Reading an antibody interface with a bacterial DUF493 protein

The surface this antibody covers is mainly a set of strands bearing hydrophobic side chains, bordered by a loop rich in serine and lysine. It belongs to a bacterial DUF493 domain-containing protein. Every structure and every statement about binding here comes from computational prediction, not measurement.

Target: MKEKPKIDYPCEWSYTIITTDSDGMMKEVENLLGGKEYILTLSKKSSKGKYTSYNLTIMVKDEEERNSYFQGLQSINLIKFLI

Starting antibody Fv: VH: QVQLPESGPRLVKPSETLSLTCSVSGEIDEDDLYLWTWIRQHPGKGLEWIGNIFGFGVTNYSPSLKTRLTISIDTSKNQFYLRLNSATAADTAVYYCARLRLVERGGIYLPTAIDVWGQGTTVTVSS VL: DIVMTQSPLSLPVTPGEPASISCRSSQSLLNSNGNNYLDWYLQKPGQSPQLLIYLASNRASGVPDRFSGSGSGTYFTLKISRVEAEDVGVYYCMQSFFSPYTFGQGTKVEIK

The predicted pose of the binder on its target:
């Protein structure tokens, strides 16, 4: 099958967060990632404003750390979907 | 009962863009958590997830196709689209549009259940 | 990527007899919410796939009682208690636990 891009670590990695409570989500992300340098950027809103997406960018040193951040973010109840 | 007919050119020349449209017979609501999905099936092979899009435009792409892939949606037309640039013979397949549910269980939202599939359209990439 | 491996790849059956198909994943599909993100689909000859089982064990609407799913973690089974002629086709498992979402290679069920 076709090769997919190999990830060279360390690198910047971006997660997509979908939430219904932006302020609460931002606080929980800071609680999880305080002490790390990350960027959290508004991306899209649904037409009635029920859902808002954000891009979270952070340096990851290897696949294990990338997965660890994913799992930590996934545990935040205010994050309705994580990519 | 939702139906998802696929449409678009059935023959694509190498290096050109493969473009397909999925017409949703029902309404696409930006505040529903459905993942509008493209899946393909290569000749004599199994199914491959290509990517999906929420009604409000957030996308998720297969890493193997990401650099060539664009999925977009127009809720006013109840349609979503597949563009795959720089087509090669390896892109020859039956292409399905599909509806994947995003389901809440115990406060966790994860996808499960592709409950509607289109009829599929064969796209051949050849000179 | 989570690799999904089905067994057997070809399954000749006699109508009226039971049948069983297994699916193994390279990583656990069990979420902390207690659910396994594993679905089963059937593609009958000349048709699009159709959903049979979702979240490992839930039958989709309209799916006959003779189909059942079980398993947890990395090993899952689809059982047909009494195979009927209309059950022929290719069966696929799919994981939706972690992107990219991946399918097993398929199990072709045919009448002997």
């Amino acid at each position: 099958m076709k090769e997919k891009p190999k990830i060279d670590y360390p690198c910047e990695w971006s997660y997509t967060i979908i939430t219904t409570d932006s302020d609460g989500m931002m606080k929980e992300v800071e609680n999880l990632l305080g002490g790390k340098e990350y960027i959290l950027t508004l991306s899209k809103k649904s037409s009635k404003g029920k859902y808002t997406s954000y891009n979270l960018t952070i340096m990851v040193k290897d696949e294990e750390e990338r997965n660890s951040y994913f799992q930590g973010l996934q545990s935040i109840n205010l994050i309705k979907f994580l990519i | 009962q939702v139906q998802l007919p696929e449409s678009g050119p059935r023959l694509v020349k190498p290096s050109e863009t493969l473009s397909l449209t999925c017409s949703v017979s029902g309404e696409i609501d930006e505040d529903d958590l459905y993942l509008w999905t493209w899946i393909r099936q290569h000749p004599g092979k199994g199914l491959e997830w290509i990517g999906n899009i929420f009604g409000f435009g957030v996308t998720n792409y297969s890493p193997s196709l990401k650099t060539r892939l664009t999925i977009s949606i127009d809720t006013s037309k109840n349609q979503f689209y597949l563009r795959l640039n720089s087509a090669t013979a390896a892109d020859t397949a039956v292409y399905y549009c599909a509806r994947l549910r995003l389901v809440e269980r115990g406060g966790i939202y994860l996808p499960t259940a592709i409950d509607v599939w289109g009829q599929g359209t064969t796209v051949t990439v050849s000179s | 990527d989570i690799v999904m491996t089905q067994s057997p790849l070809s399954l000749p059956v006699t109508p009226g007899e039971p049948a069983s198909i297994s699916c193994r994943s390279s990583q656990s599909l069990l979420n902390s919410n207690g659910n396994n993100y594993l679905d089963w689909y059937l593609q009958k000859p000349g048709q699009s796939p159709q959903l049979l089982i979702y979240l490992a064990s839930n039958r989709a609407s309209g799916v006959p009682d003779r189909f059942s799913g079980s398993g947890s973690g990395t090993y899952f089974t689809l059982k047909i208690s009494r195979v009927e002629a209309e059950d022929v086709g290719v069966y696929y498992c799919m994981q939706s636990f972690f992107s990219p979402y991946t399918f097993g290679q398929g199990t072709k069920v045919e009448i002997k």

Numbering runs sequentially along each chain, not by an antibody scheme. Antibody residues are marked heavy-chain or light-chain. Each candidate is made from, and compared with, the parent sequence, meaning the best design so far.

Heavy-chain Y109, in CDR-H3, rests against target K80, and heavy-chain L110 grazes target Q74. Do Y109E and L110M make the antibody stick better?

Prediction: no, binding stays roughly where it was. The methionine still grazes Q74, and the glutamate only brushes target K80 and F81. Placing an acid near a lysine does not guarantee a salt bridge.

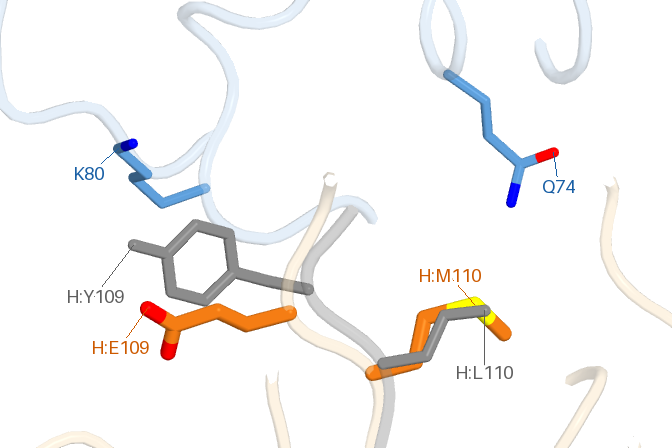
Heavy-chain Y109E and L110M near target Q74 and K80, with old side chains gray, new ones orange and target residues blue. Each close-up shows one of several predicted models, with close polar atoms joined by dashes; a bond that most other predictions lack is treated as absent in the text.

Heavy-chain D31, in CDR-H1, hydrogen-bonds to target S46 and lies against K48 and K50. Heavy-chain V58, in CDR-H2, touches target I18. How do D31E and V58L affect complex formation?

Prediction: it is disfavoured. The glutamate adds bonds to the backbone of target S47, K48 and K50, and the leucine spreads onto target T16 and S53, while light-chain D1 loses its salt bridge to target K4. More contacts need not mean a better fit, and we cannot yet separate the edits.

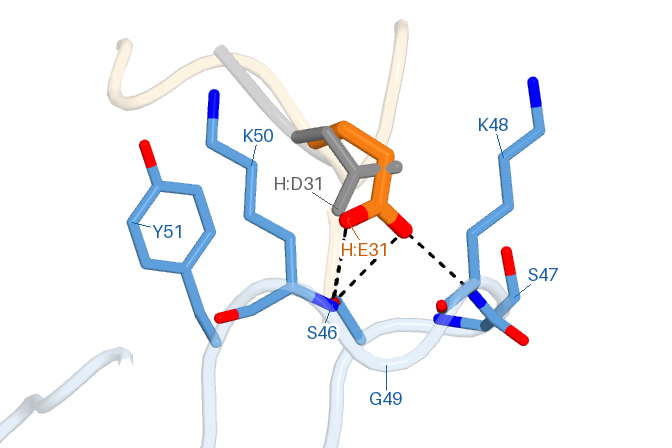
Heavy-chain D31E beside the target loop from S46 to Y51.

Heavy-chain V58 sits on target I18, G106 has no steady contact, and L110 grazes target Q74. Gain, loss or no change from heavy-chain V58L, G106L and L110W?

Prediction: a large loss. L58 reaches target T16, L106 finds no partner, and W110 lies against target F70, F81 and L82. The salt bridge to K4 disappears again. Any of these bulkier side chains could be responsible.

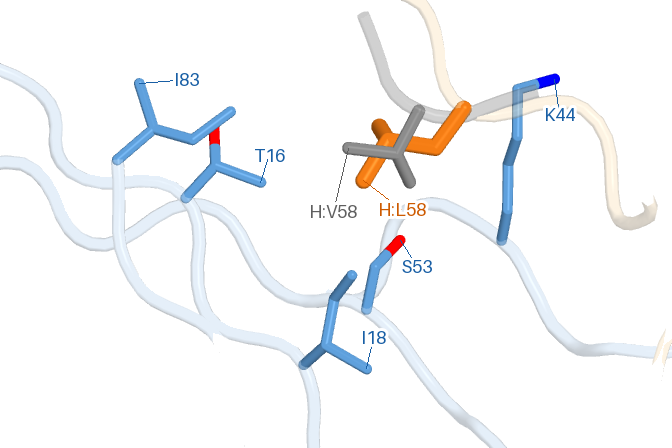
Heavy-chain V58L near target T16, I18 and S53.

Take that valine on target I18 by itself. Does heavy-chain V58Y make a weaker binder?

Prediction: yes, much weaker. The complex has no reliable modelled arrangement, so we cannot read its contacts. Perhaps this spot over the strands has too little room for an aromatic ring.

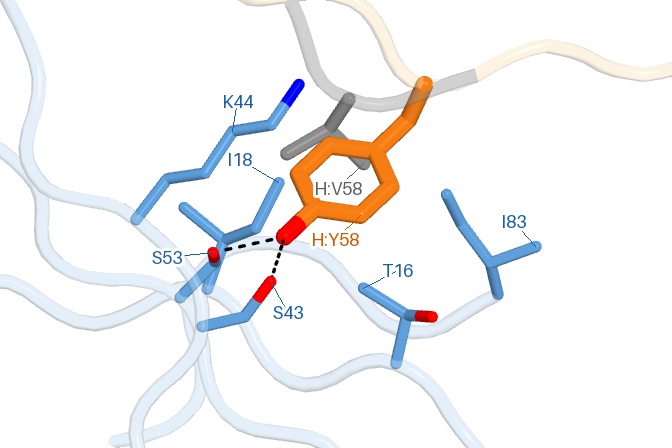
Heavy-chain V58Y with target T16, I18, K44 and S53.

Heavy-chain E30 hydrogen-bonds to the backbone of target S47, and heavy-chain F54 covers target I18 and F81. Do E30Y and F54Y make a better binder?

Prediction: no, a far worse one. Y54 keeps its partners, but Y30 loses hold of the loop and the antibody shifts on the target. The missing acid may matter, or a hydroxyl may be unwelcome on the hydrophobic patch.

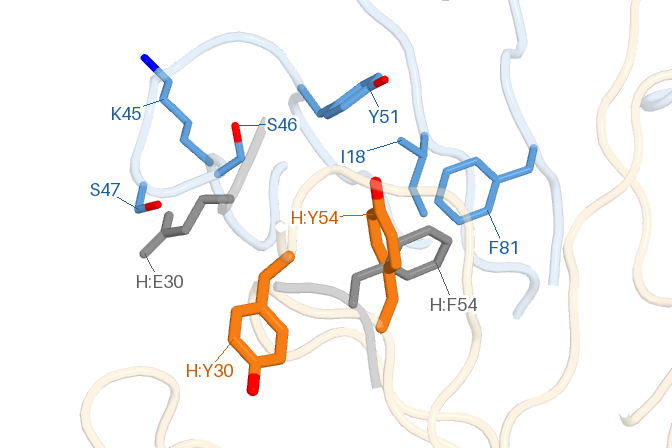
Heavy-chain E30Y and F54Y near target I18, S47 and F81.

Light-chain F98, in CDR-L3, leans on target F70. Claim: the F98L candidate beats the parent sequence. Agree or disagree?

Prediction: disagree; it is about equal. Leucine also touches F70, which suggests this contact does not need an aromatic ring.

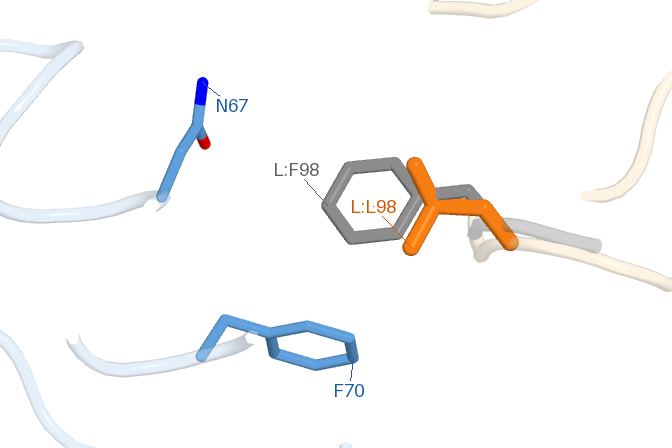
Light-chain F98L beside target N67 and F70.

Heavy-chain I108, in CDR-H3, makes no lasting contact with the target. Does I108Q help the antibody stick?

Prediction: yes, binding improves. The glutamine hydrogen-bonds to the backbone of target Q74, I76 and I79 and rests against N77. Its neighbours, heavy-chain G107 and Y109, now bond to target K80 through their backbones. The amide probably satisfies exposed polar groups that isoleucine cannot, steadying the loop. Elsewhere, heavy-chain V58 now touches target K44 instead of I18. I108Q joins the parent sequence.

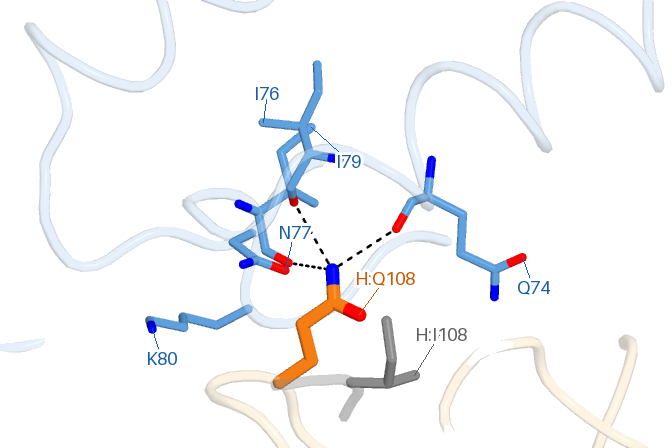
Heavy-chain I108Q among target Q74, I76, N77, I79 and K80.

With heavy-chain V58 against target K44 and light-chain S32, in CDR-L1, lacking a steady partner, what do V58L and S32A do to complex formation?

Prediction: it is disfavoured. L58 settles on target T16 and I18, and A32 skims target Q71. Heavy-chain D31 loses its bonds to the backbone of target K48 and K50, so the leucine may be disturbing the grip on that loop, though it is not tested alone.

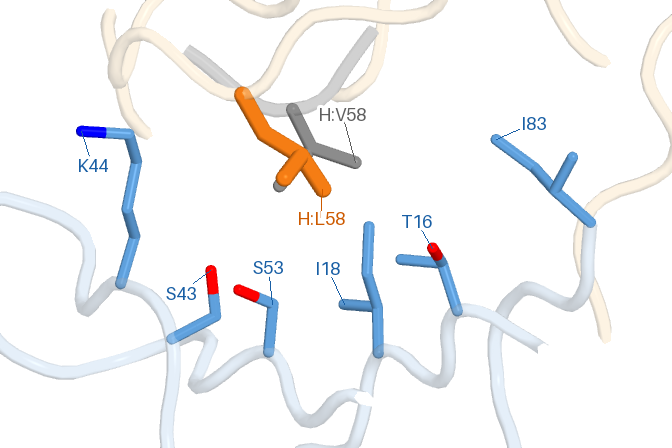
Heavy-chain V58L near target T16, I18 and K44.

Heavy-chain D31 bonds to target S46 and to the backbone of K48 and K50. Gain, loss or no change from D31I?

Prediction: loss. Isoleucine touches only target Y51, and heavy-chain L33 loses its contact with that ring. A hydrocarbon side chain cannot accept the loop's hydrogen bonds, which probably explains the cost.

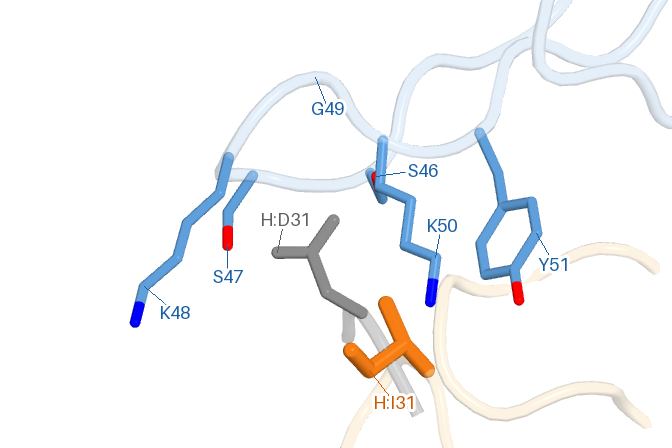
Heavy-chain D31I with target S46, K48, K50 and Y51.

Heavy-chain D31 holds that same loop, heavy-chain D32 has no steady contact, and light-chain N31 grazes target Q74. Do heavy-chain D31E and D32E with light-chain N31S weaken the binder?

Prediction: no, they strengthen it. E31 keeps the aspartate's bonds and adds the side chain and backbone of target S47. E32 brushes target Y51, and light-chain S31 has no stable partner. The longer acid plausibly fits the loop better, but the credit belongs to the group, and all three edits enter the parent sequence. Our earlier loss with D31E now casts more suspicion on its companion, V58L.

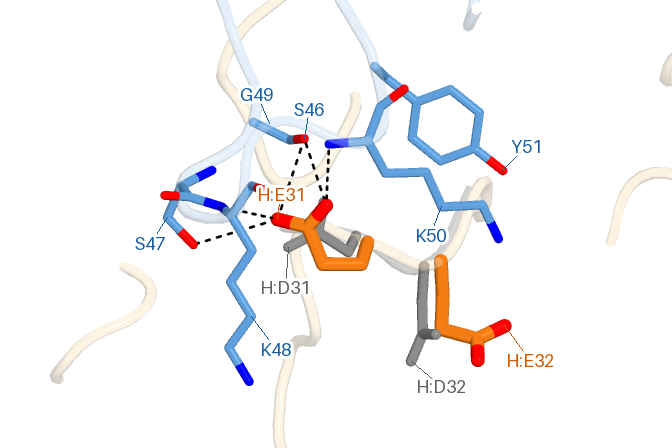
Heavy-chain D31E and D32E beside target S46, S47, K48, K50 and Y51.

Heavy-chain V58 touches target K44, while heavy-chain W36 and light-chain A60 make no steady contact. Do heavy-chain W36F and V58L with light-chain A60Y give a better binder?

Prediction: no, a worse one. L58 again moves onto target T16 and I18, and heavy-chain F56 loses target Y51, although the light chain gains bonds to target Q71 and Q74. Neither F36 nor Y60 engages the target, so any effect of theirs is probably indirect.

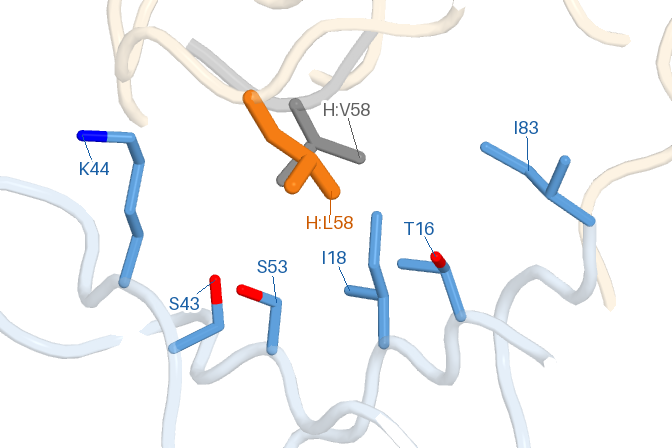
Heavy-chain V58L with target T16, I18, K44 and S53.

Heavy-chain E30 bonds to the backbone of target S47, V58 touches target K44, and G106 skims target N77. Claim: heavy-chain E30K, V58L and G106H improve on the parent sequence. Agree or disagree?

Prediction: disagree; binding is far worse. K30 lets go of the loop, and heavy-chain E31 loses target K50. L58 touches target I18 and K44 while heavy-chain F56 loses I18, and H106 still only skims N77. A positive charge beside a lysine-rich loop is a likely contributor.

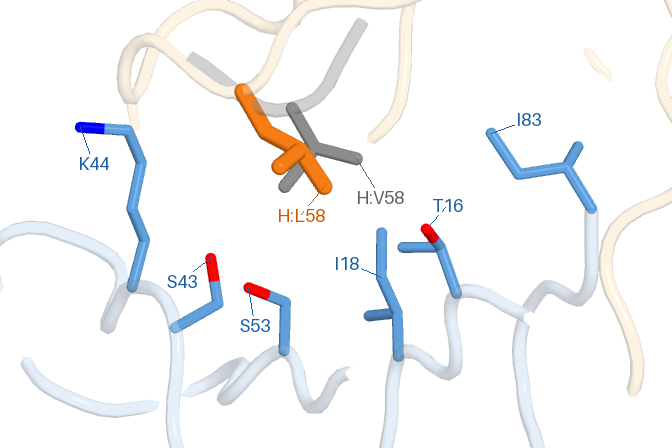
Heavy-chain V58L near target I18 and K44.

Heavy-chain E30 and V58 have those same partners, and heavy-chain L102 lies on target F81. Do E30L, V58N and L102W make the antibody stick better?

Prediction: no, binding is much worse. N58 bonds to target S43 and S53, but L30 loses the loop and W102 hardly reaches F81. The antibody shifts, and heavy-chain E31 loses its bonds to target S46 and K48. The new bonds apparently cannot repay the disrupted ones.

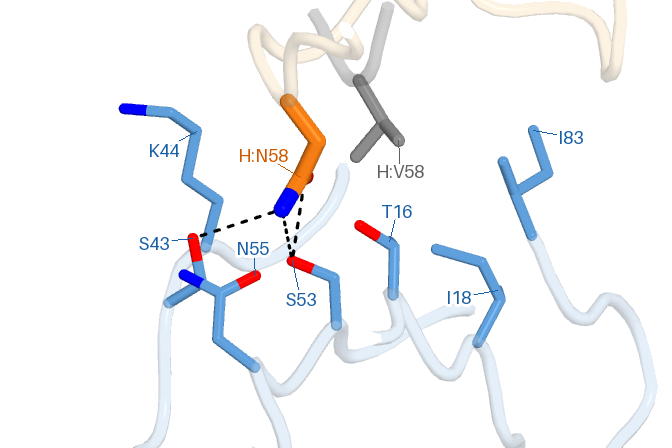
Heavy-chain V58N among target T16, S43, K44 and S53.

Neither heavy-chain L110 nor light-chain S32 now has a steady target contact. What do L110W and S32A do to complex formation?

Prediction: it is favoured. W110 lies against target Q74, heavy-chain Y109 gains a bond to target Y51, and heavy-chain V58 returns to target I18, though light-chain F98 leaves target F70. A32 has no lasting contact, so the broad tryptophan ring is the likelier contributor, but neither edit is isolated. Both appeared earlier in losing candidates containing V58L, and both now join the parent sequence.

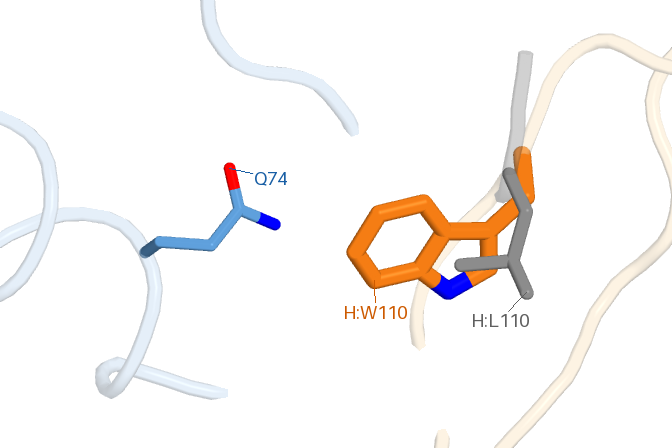
Heavy-chain L110W beside target Q74.

Heavy-chain Y109 bonds to target Y51, lies against target K80 and pairs with its backbone. Gain, loss or no change from Y109L?

Prediction: no appreciable change. Leucine gives up the Y51 bond but keeps both interactions with K80. As the earlier glutamate suggested, the tyrosine side chain seems dispensable.

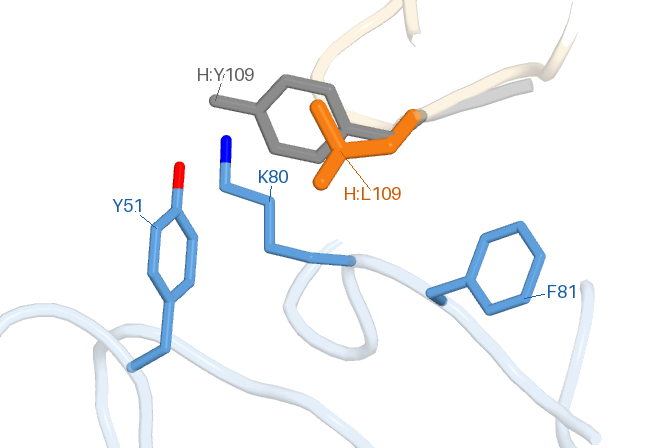
Heavy-chain Y109L near target Y51, K80 and F81.

Heavy-chain T59 grazes target I83, and heavy-chain Q108 bonds to target Q74 and the backbone of Q74, I76 and I79. Do T59W and Q108Y weaken the binder?

Prediction: no, binding is about the same. W59 still only grazes I83. Y108 bonds to Q74 and the backbone of target L82, and lies along target K80, F81 and L82. It seems to trade one useful set of contacts for another. The parent sequence keeps its glutamine.

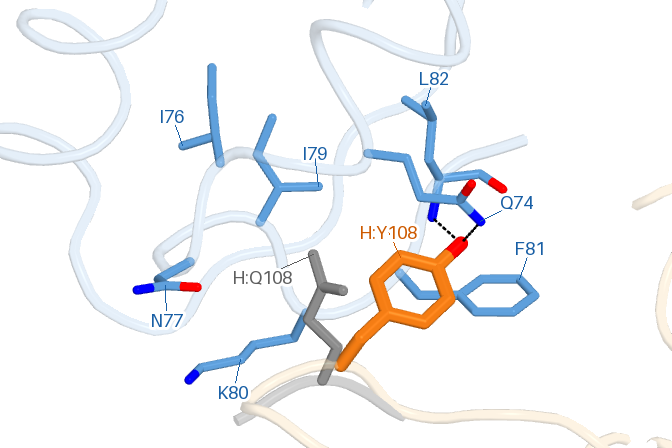
Heavy-chain Q108Y among target Q74, K80, F81 and L82.

Heavy-chain E30 holds target S46 and S47, F56 spans target I18, K45, S46 and Y51, and G57 brushes target K44. Do heavy-chain E30A, F56S and G57P make a better binder?

Prediction: no, a far worse one. A30 scarcely reaches S47, S56 keeps only S46, and P57 still just brushes K44. Heavy-chain E31 also loses its bonds to S47. Shrinking two contact residues probably leaves gaps, and proline may strain the loop.

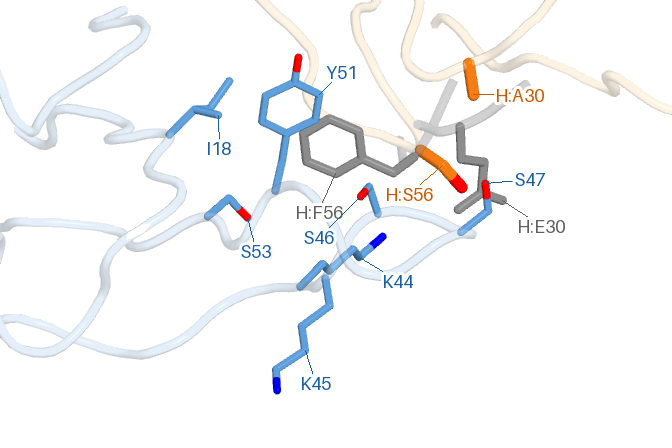
Heavy-chain E30A and F56S near target I18, K45, S46, S47 and Y51.

Heavy-chain G57 makes only glancing contact with target K44. Claim: G57K beats the parent sequence. Agree or disagree?

Prediction: disagree; it is about equal. The lysine lies against K44, while heavy-chain F56 loses target K45. The two effects may cancel.

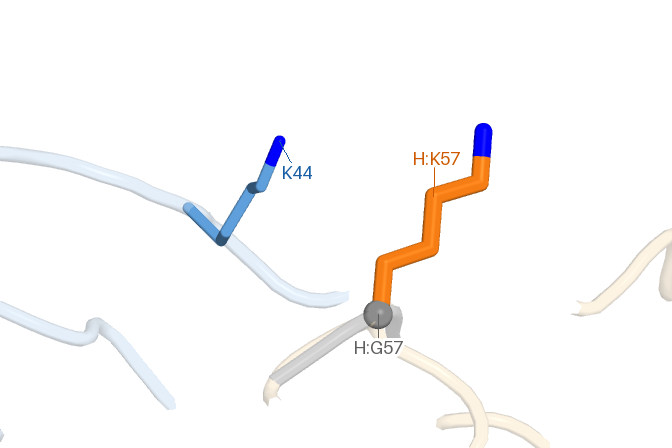
Heavy-chain G57K beside target K44.

The best design carries heavy-chain D31E, D32E, I108Q and L110W with light-chain N31S and S32A. It is predicted to bind far better than the starting antibody, with a confidently modelled interface.

Final sequence: VH: QVQLPESGPRLVKPSETLSLTCSVSGEIDEEELYLWTWIRQHPGKGLEWIGNIFGFGVTNYSPSLKTRLTISIDTSKNQFYLRLNSATAADTAVYYCARLRLVERGGQYWPTAIDVWGQGTTVTVSS VL: DIVMTQSPLSLPVTPGEPASISCRSSQSLLSANGNNYLDWYLQKPGQSPQLLIYLASNRASGVPDRFSGSGSGTYFTLKISRVEAEDVGVYYCMQSFFSPYTFGQGTKVEIK

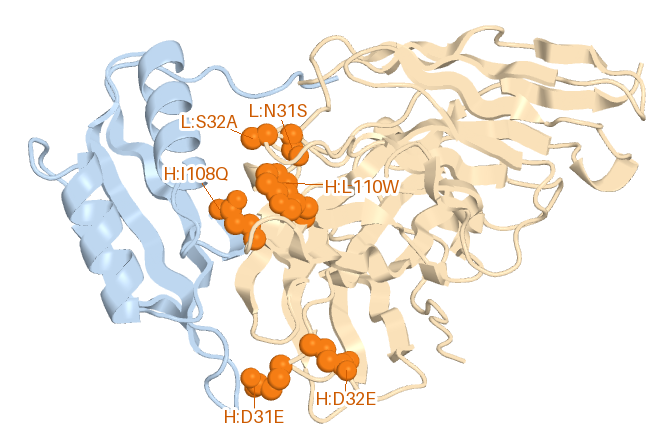
The whole final complex, with the target pale blue, the antibody pale orange and side chains that differ from the start as orange spheres.

So what does this target want? At its loop from S46 to K50, the predictions favour acids that accept hydrogen bonds, here heavy-chain E30 and E31. Isoleucine at heavy-chain 31 loses ground, and every candidate replacing E30 does far worse, although always alongside other edits.

Over target I18, Y51 and F81, they favour keeping the hydrophobic cover of heavy-chain L33, F54, F56, L102 and P111, with a compact valine at heavy-chain 58. Tyrosine there is harmful by itself, and every candidate with leucine or asparagine there fares worse.

Around target Q74 to L82, they favour a side chain at heavy-chain 108 that can hydrogen-bond to exposed backbone, glutamine or apparently tyrosine, supported by backbone bonds to target K80 and probably by heavy-chain W110 on Q74. Heavy-chain 57 and 109 and light-chain 98 tolerate the substitutions tried. Avoid adding bulk or new contacts at the expense of the hold on the serine- and lysine-rich loop.